# Fitting a helical minibinder to a DUF1844 domain

How do you cover a hydrophobic helical surface that is studded with amides and charged groups? That is the problem posed by this site on a DUF1844 domain-containing protein from Actinomycetota. The target's Ile68, Phe71 and Leu112 offer nonpolar surface, while its Gln53, Asn65, Glu72 and Glu108 need either water or suitable partners.

Target sequence: MSSFWTPSGEHEISRDSGDAPPPNPVPDFNGETDVDPETSAAMEQQLREAQDQLLSVPAGQIVANHVIGLFELAALHLRVDPPNLDEARLPIDAMGVLVEQLGDQLSEHQTLAAALQQIRLAYVEVQNEVLGDSDEEISD

Starting binder, 66 residues: SPSLREQRRRQLITIIRRFISFLRRLVERLRREMRRSGGGSSSIVASYIREIEIYIEILKELLASL

The predicted pose of the binder on its target:
Amino acid sequence: MSSFWTPSGEHEISRDSGDAPPPNPVPDFNGETDVDPETSAAMEQQLREAQDQLLSVPAGQIVANHVIGLFELAALHLRVDPPNLDEARLPIDAMGVLVEQLGDQLSEHQTLAAALQQIRLAYVEVQNEVLGDSDEEISD
Amino acid sequence: SPSLREQRRRQLITIIRRFISFLRRLVERLRREMRRSGGGSSSIVASYIREIEIYIEILKELLASL
């Protein structure tokens, strides 16, 4: 397995951090370099700025965003026709681990815990409908 | 019972609205940090904001289905 996880073929990030004034927009289509130095330096500066911007956000907010994503993924799988219980189970279980283990380290922990309870109930209700059980549990 | 179903629906509405509010605040925080960098936004942060905005749209669709 090669280690080629570059986001794009034209944007390698293996270069060191350089200052990025773009002194000359001379095209390099006649050059023999793949990327001119000023474009490469500008990309590296933008990456460092993006890293700093993300690092300025408390990790509990970033992780909470991802937990909301797990809730949404589970909800989507439960809503499709026919419901995909197998694909809904993993995001529900992942959400449960994060909510239960991290507690108030998560931003919005109380809301996330309530959402976990609701998606677990929804899973059981869909499971009962798929197995032919009564819908009376939903009406209760 | 109808009251339990309605209570659960109201809880879901509250949860989803709180998620939308939180995600909007996160987007605004990221946009503010991008503006402090001189307006030159990295494609990484802009792409992350777009993913959060997709999460918001999914939540709005879930809300509409209730």

All the complexes here are computer models, so every binding outcome is a prediction rather than a measurement.

The binder lays two helices, joined by a loop, against the site. Each mutant is built on the baseline, the best design so far. Changed residues always belong to the binder, and the partners they touch belong to the target.

## Mutant 1: p.Phe19Thr/p.Met34Gln

In helix 1, Phe19 packs against the target's Ile68, Phe71, Thr111, Leu112 and Ala115, while Met34 only grazes Gln53. The pair is predicted to impair binding and is dropped. No reliable pose emerges, but small, polar threonine is plausibly a poor filler for this nonpolar patch.

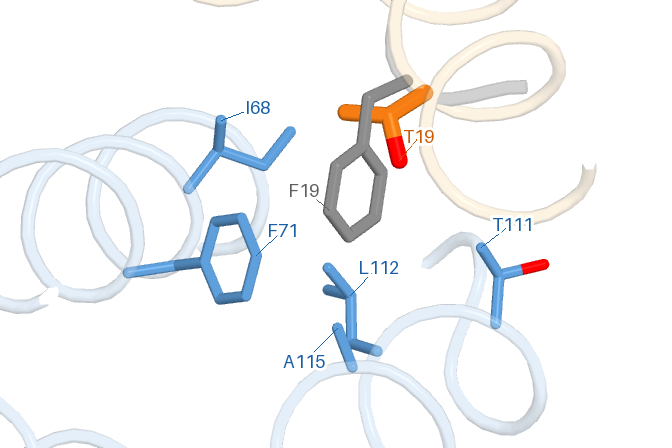
p.Phe19Thr by Ile68, Phe71 and Leu112, with the old side chain gray, the new one orange and target residues blue. In every panel, a dashed line is a polar contact in that particular model; the discussion ignores those that don't recur across predictions.

## Mutant 2: p.Ile15Val/p.Leu59His

Ile15 in helix 1 rests on the target's Ala114 and Ala115, and Leu59 in helix 2 lies against Glu72. This mutant is predicted to impair binding, so the baseline stays. The model cannot place it with confidence. Both changes reduce hydrophobic surface, and either could be responsible.

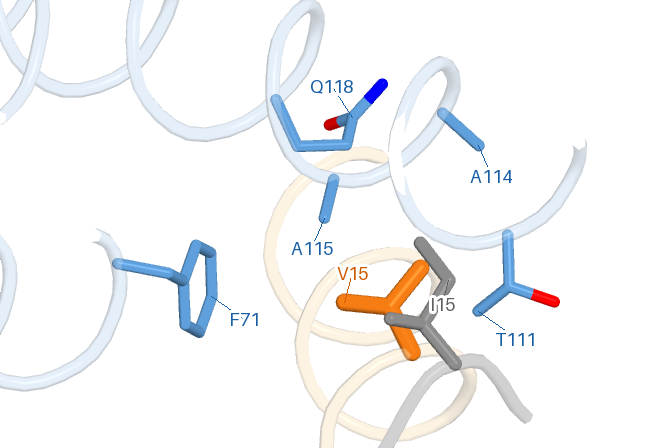
p.Ile15Val beside the target's Ala114 and Ala115.

## Mutant 3: p.Phe19Met/p.Ser42Asn

Phe19 occupies the patch around the target's Ile68, and Ser42 in the loop brushes Gln46 and Ala50. Together the changes are predicted to improve binding, and both enter the baseline.

Met19 retains contact with Ile68, Phe71 and Leu112. Asn42 packs on Ala50 and hydrogen-bonds to the Gln46 backbone, while the binder's Ser43 also gains a bond to Gln46. Flexible methionine may preserve the core as the loop acquires an anchor.

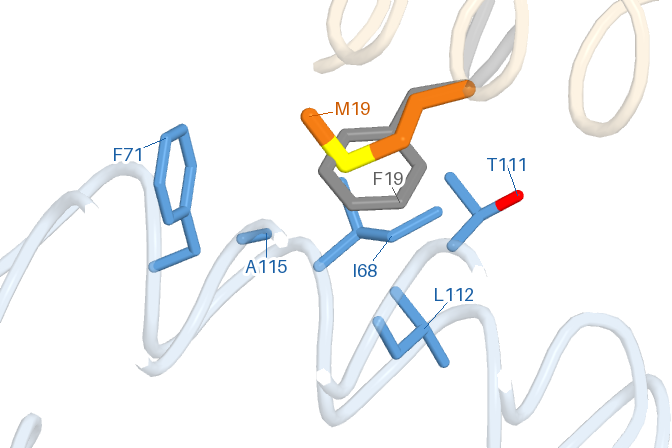
p.Phe19Met among the target's Ile68, Phe71 and Leu112.

## Mutant 4: p.Arg8Glu/p.Phe22Tyr

In helix 1, Arg8 forms a salt bridge with the target's Glu125, and Phe22 contacts Gln61, Ala64, Ile68 and Glu108. The combination is predicted to impair binding severely and is discarded. There is no trustworthy pose, though Glu8 might repel Glu125 and the tyrosine hydroxyl might lack room.

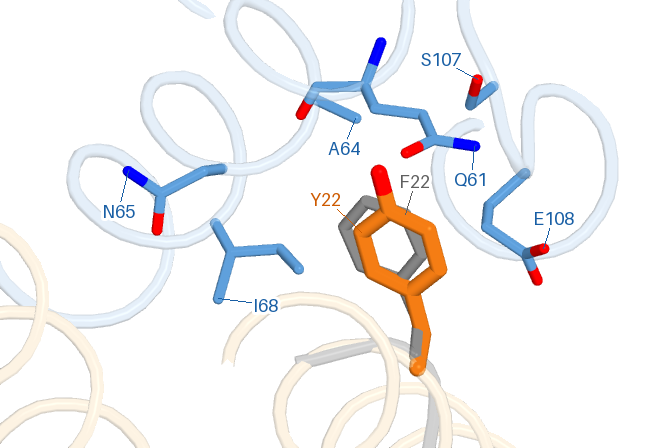
p.Phe22Tyr, overlaid on the earlier design's pose, near the target's Ala64, Ile68 and Glu108.

## Mutant 5: p.Arg8Gln/p.Leu59Asp

Arg8 pairs with the target's Glu125, and Leu59 leans on Glu72. These changes are predicted to impair binding, and neither is kept. Gln8 only skims Gln118 and Leu121, while Asp59 sets a negative charge next to Glu72. That repulsion is a likely cost.

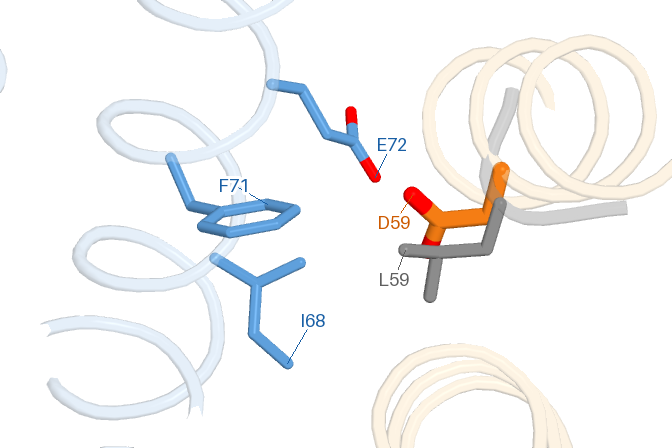
p.Leu59Asp with the target's Ile68, Phe71 and Glu72.

## Mutant 6: p.Glu33Ala/p.Ser43Lys

Glu33, late in helix 1, touches the target's Gln53 and Ser56. Ser43, early in helix 2, hydrogen-bonds to Gln46. The mutant is predicted to improve binding greatly and becomes the baseline.

Ala33 still packs on Gln53, Lys43 has only glancing contact with Pro27 and Gln46, and the binder's Arg29 loses its bond to the Ser56 backbone. The contacts don't explain the gain. Removing an acid and adding a base may simply suit this acidic target.

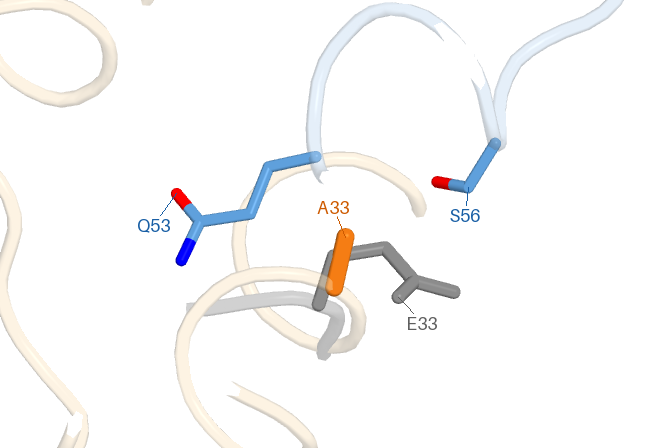
p.Glu33Ala next to the target's Gln53 and Ser56.

## Mutant 7: p.Phe22Glu/p.Val45Glu

Phe22 sits against the target's Gln61, Ala64, Ile68 and Glu108, while Val45 in helix 2 covers Ala50 and Gln53. This pair is predicted to impair binding sharply and is set aside. Docking is uncertain, but burying carboxylates where nonpolar groups sat is probably expensive, especially near Glu108.

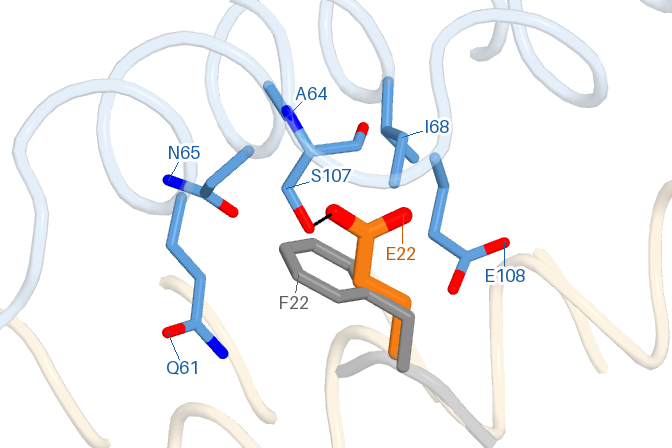
p.Phe22Glu near the target's Ala64, Ile68 and Glu108.

## Mutant 8: p.Leu30Gly/p.Tyr55Asp

Leu30 in helix 1 touches the target's Val57, and Tyr55 in helix 2 spans Asn65, Gly69 and Glu72. The changes are predicted to impair binding, leaving the baseline as it is. Gly30 gives up Val57, and Asp55 lies close to Glu72. Lost packing, charge repulsion and glycine's weak helix propensity could all contribute.

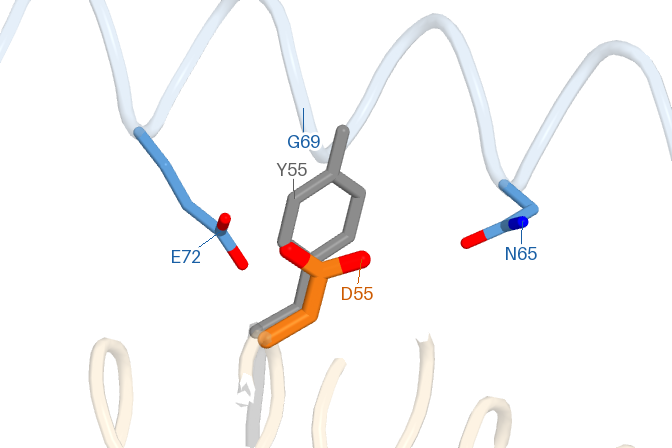
p.Tyr55Asp facing the target's Asn65, Gly69 and Glu72.

## Mutant 9: p.Gln11Glu/p.Ile52Val

Gln11 in helix 1 hydrogen-bonds to the target's Gln118, and Ile52 in helix 2 hardly reaches Asn65. Predicted binding is essentially unchanged, and the baseline stands. Glu11 loses the bond and Val52 remains marginal, suggesting that neither position bears much load.

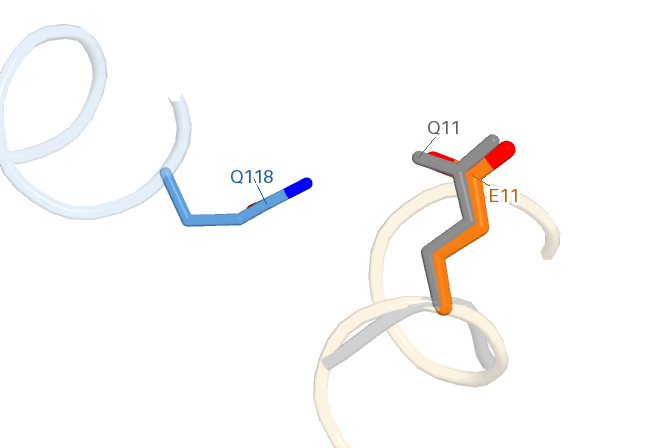
p.Gln11Glu by the target's Gln118, with the old binder overlaid on the new pose.

## Mutant 10: p.Arg18Thr/p.Ala33Leu

In helix 1, Arg18 lies on the target's Thr111 and Ala33 on Gln53. The pair is predicted to impair binding and is not retained.

Thr18 still touches Thr111, and Leu33 adds a hydrogen bond from its backbone to Gln53. However, the binder's Leu30 and Met34 lose their packing on Val57 and Gln53, respectively. Leucine may crowd this corner, or the lost positive charge may matter.

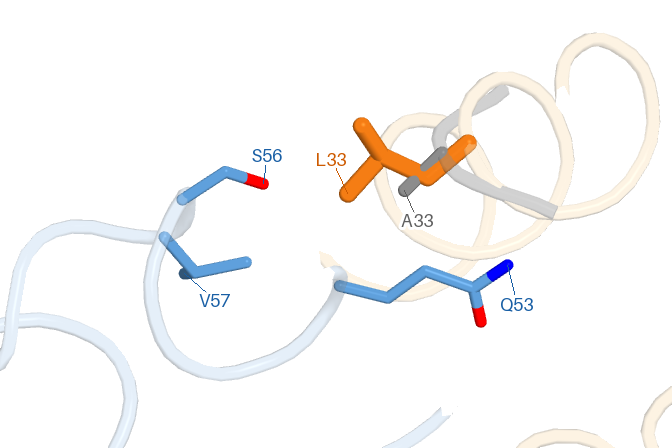
p.Ala33Leu beside the target's Gln53, Ser56 and Val57.

## Mutant 11: p.Arg8Leu/p.Leu23Val

Arg8 bridges to the target's Glu125, while Leu23 in helix 1 packs against Asn65 and Ile68. These changes are predicted to impair binding, so both are dropped. Leu8 merely grazes Gln118, Val23 scarcely reaches leucine's partners, and the binder's Tyr48 loses its bond to Asn65. Valine may be too short for this central position.

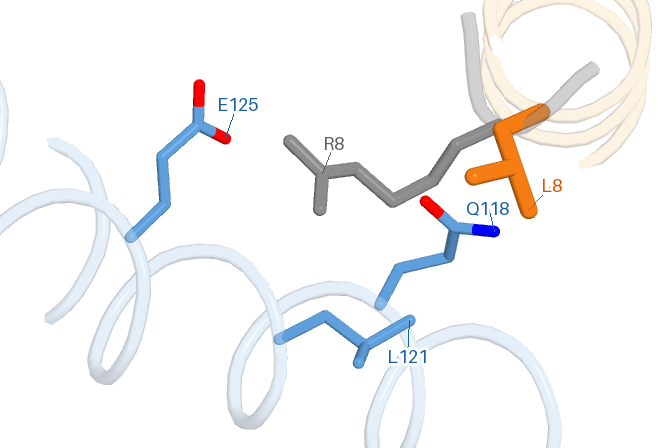
p.Arg8Leu near the target's Gln118, Leu121 and Glu125.

## Mutant 12: p.Arg8Asn/p.Tyr55Met

Arg8 holds its salt bridge to the target's Glu125, and Tyr55 lies across Asn65, Gly69 and Glu72. The combination is predicted to improve binding and is carried forward as the baseline.

Asn8 makes only faint contact with Gln118, so the salt bridge appears dispensable. Met55 keeps Asn65 and Glu72 and now reaches Ile68. Extra nonpolar packing is a plausible reason, although neither change is tested alone.

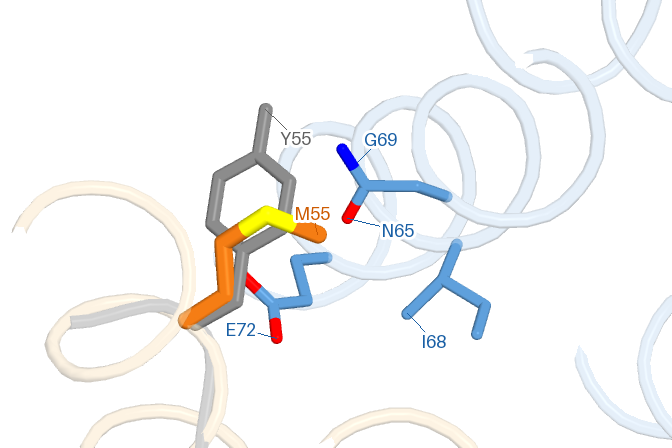
p.Tyr55Met among the target's Asn65, Ile68, Gly69 and Glu72.

## Mutant 13: p.Arg18Thr/p.Asn42Leu

Arg18 touches the target's Thr111, while Asn42 bonds to the Gln46 backbone and rests on Ala50. This mutant is predicted to impair binding heavily and is discarded.

Thr18 keeps its contact. Leu42 packs on Gln46 and Ala50 without the hydrogen bond, and the binder's Ile44 comes off Leu47 and Ala50. The loop seems to lose its seating, though p.Arg18Thr may share the blame.

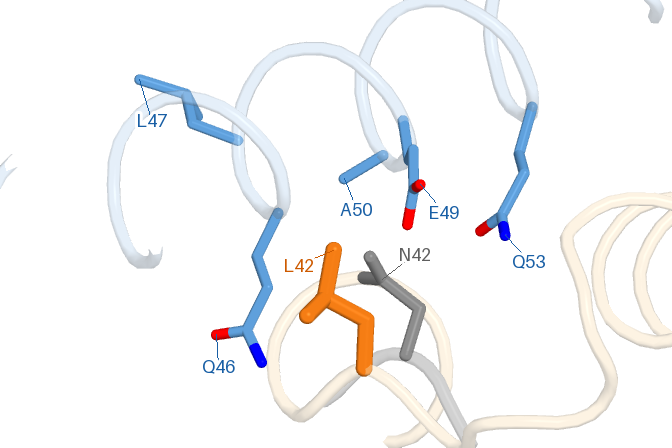
p.Asn42Leu by the target's Gln46, Leu47 and Ala50.

## Mutant 14: p.Leu4Glu/p.Asn42Ser

Leu4, near the start of helix 1, has no stable target contact, and Asn42 ties the loop to the target's Gln46 backbone. The pair is predicted to impair binding, so the baseline holds. Glu4 also makes no lasting contact, while Ser42 keeps Ala50 but misses the hydrogen bond. Serine is probably too short, although the added negative charge could also hurt.

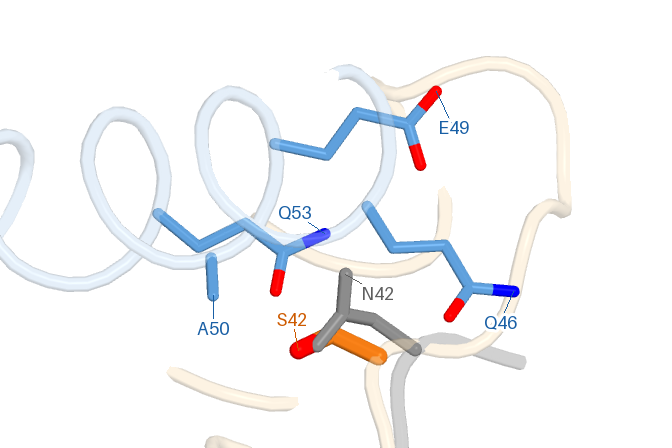
p.Asn42Ser near the target's Gln46 and Ala50.

## Mutant 15: p.Leu26Met/p.Asn42Tyr

Leu26 in helix 1 packs on the target's Asn65, and Asn42 engages Gln46 and Ala50. The changes are predicted to impair binding by a wide margin, and neither is kept.

Met26 extends to Gln61 and Ile62. Tyr42 packs on Gln46 but loses the bond and Ala50, and the binder's Ile44 again leaves Leu47 and Ala50. As with leucine, a bulky side chain at 42 may push the start of helix 2 away.

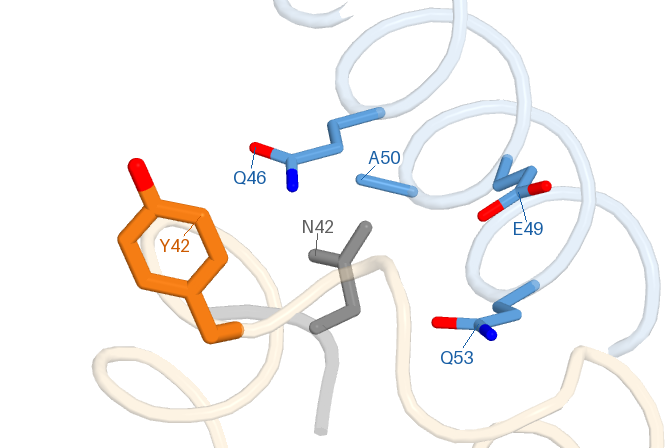
p.Asn42Tyr alongside the target's Gln46, Glu49 and Ala50.

## Mutant 16: p.Leu12Met/p.Tyr48Ile

Leu12 in helix 1 contacts the target's Gln118. Tyr48 in helix 2 packs on Leu54 and hydrogen-bonds to Asn65. Predicted binding stays about level, and the baseline remains. Met12 adds Phe71, while Ile48 keeps Leu54 without the bond. Either both effects are small or they cancel.

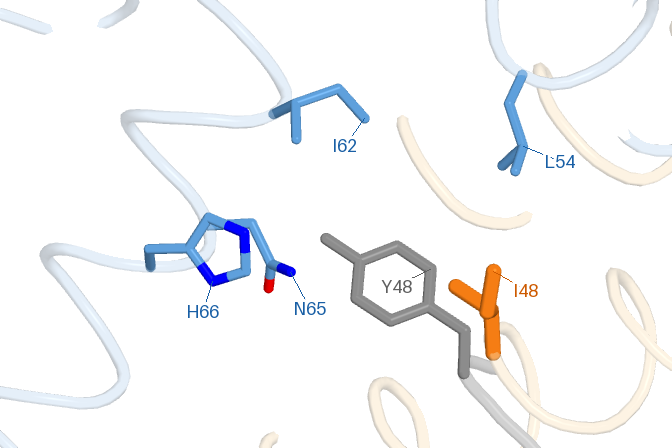
p.Tyr48Ile near the target's Leu54 and Asn65.

## Mutant 17: p.Gln11Thr/p.Val45Glu

In this baseline, Gln11 only brushes the target's Gln118, and Val45 sits on Ala50 and Gln53. The pair is predicted to impair binding strongly and is dropped.

Thr11 packs on Gln118. Glu45 hydrogen-bonds to Gln53 but leaves Ala50, and the binder's Met34 loses Gln53. Since mutant 7 also carries p.Val45Glu, the likely lesson is that a new hydrogen bond does not repay putting a charge on this nonpolar spot.

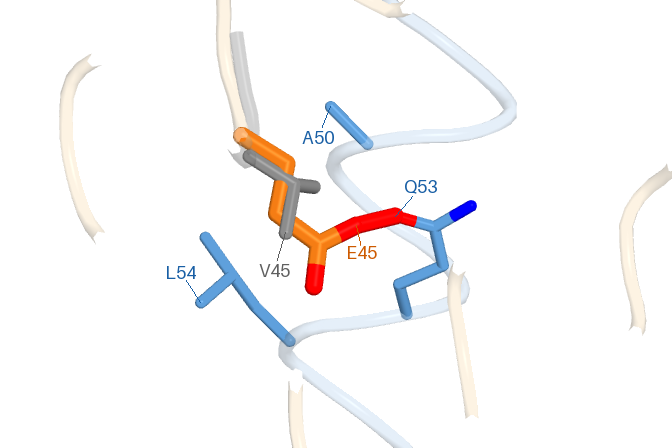
p.Val45Glu against the target's Ala50, Gln53 and Leu54.

## What the predictions favor

The best design is mutant 12, which carries p.Arg8Asn/p.Phe19Met/p.Glu33Ala/p.Ser42Asn/p.Ser43Lys/p.Tyr55Met. It has a confidently modeled interface and is predicted to bind far better than the starting binder.

Final sequence: SPSLREQNRRQLITIIRRMISFLRRLVERLRRAMRRSGGGSNKIVASYIREIEIMIEILKELLASL

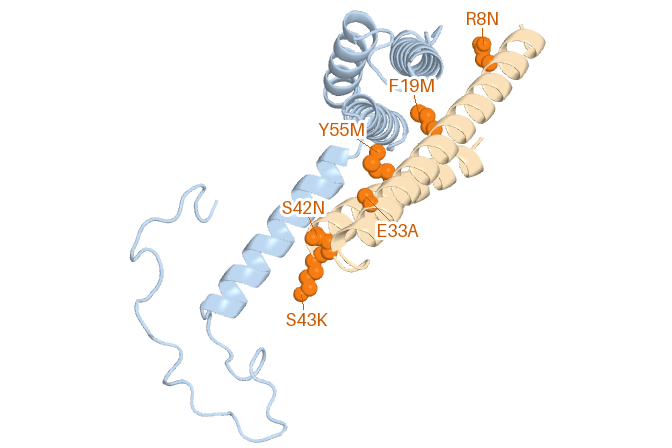
The final complex, with the target pale blue, the binder pale orange and side chains that differ from the start as orange spheres.

Because the changes come in pairs, these preferences are inferences. At the center, the predictions favor sizable nonpolar side chains, with the binder's Met19, Phe22, Leu23 and Met55 gathered around the target's Ile68. Binder residues Ile15, Leu30, Ile44, Val45 and Leu59 extend that packing outward.

In the loop, the models prefer asparagine at binder position 42, which reaches the target's Gln46 backbone while leaving Ile44 seated. Alanine at 33 and lysine at 43 do well together. The Arg8 salt bridge and Gln11 hydrogen bond look optional.

The changes to avoid are acids at binder positions 55 and 59 beside the target's Glu72, acids in place of Phe22 or Val45, shortened side chains at 19 or 23, and bulk at 33 or 42. Overall, the predictions favor a well-filled hydrophobic center, a compact polar anchor in the loop and little negative charge facing the target.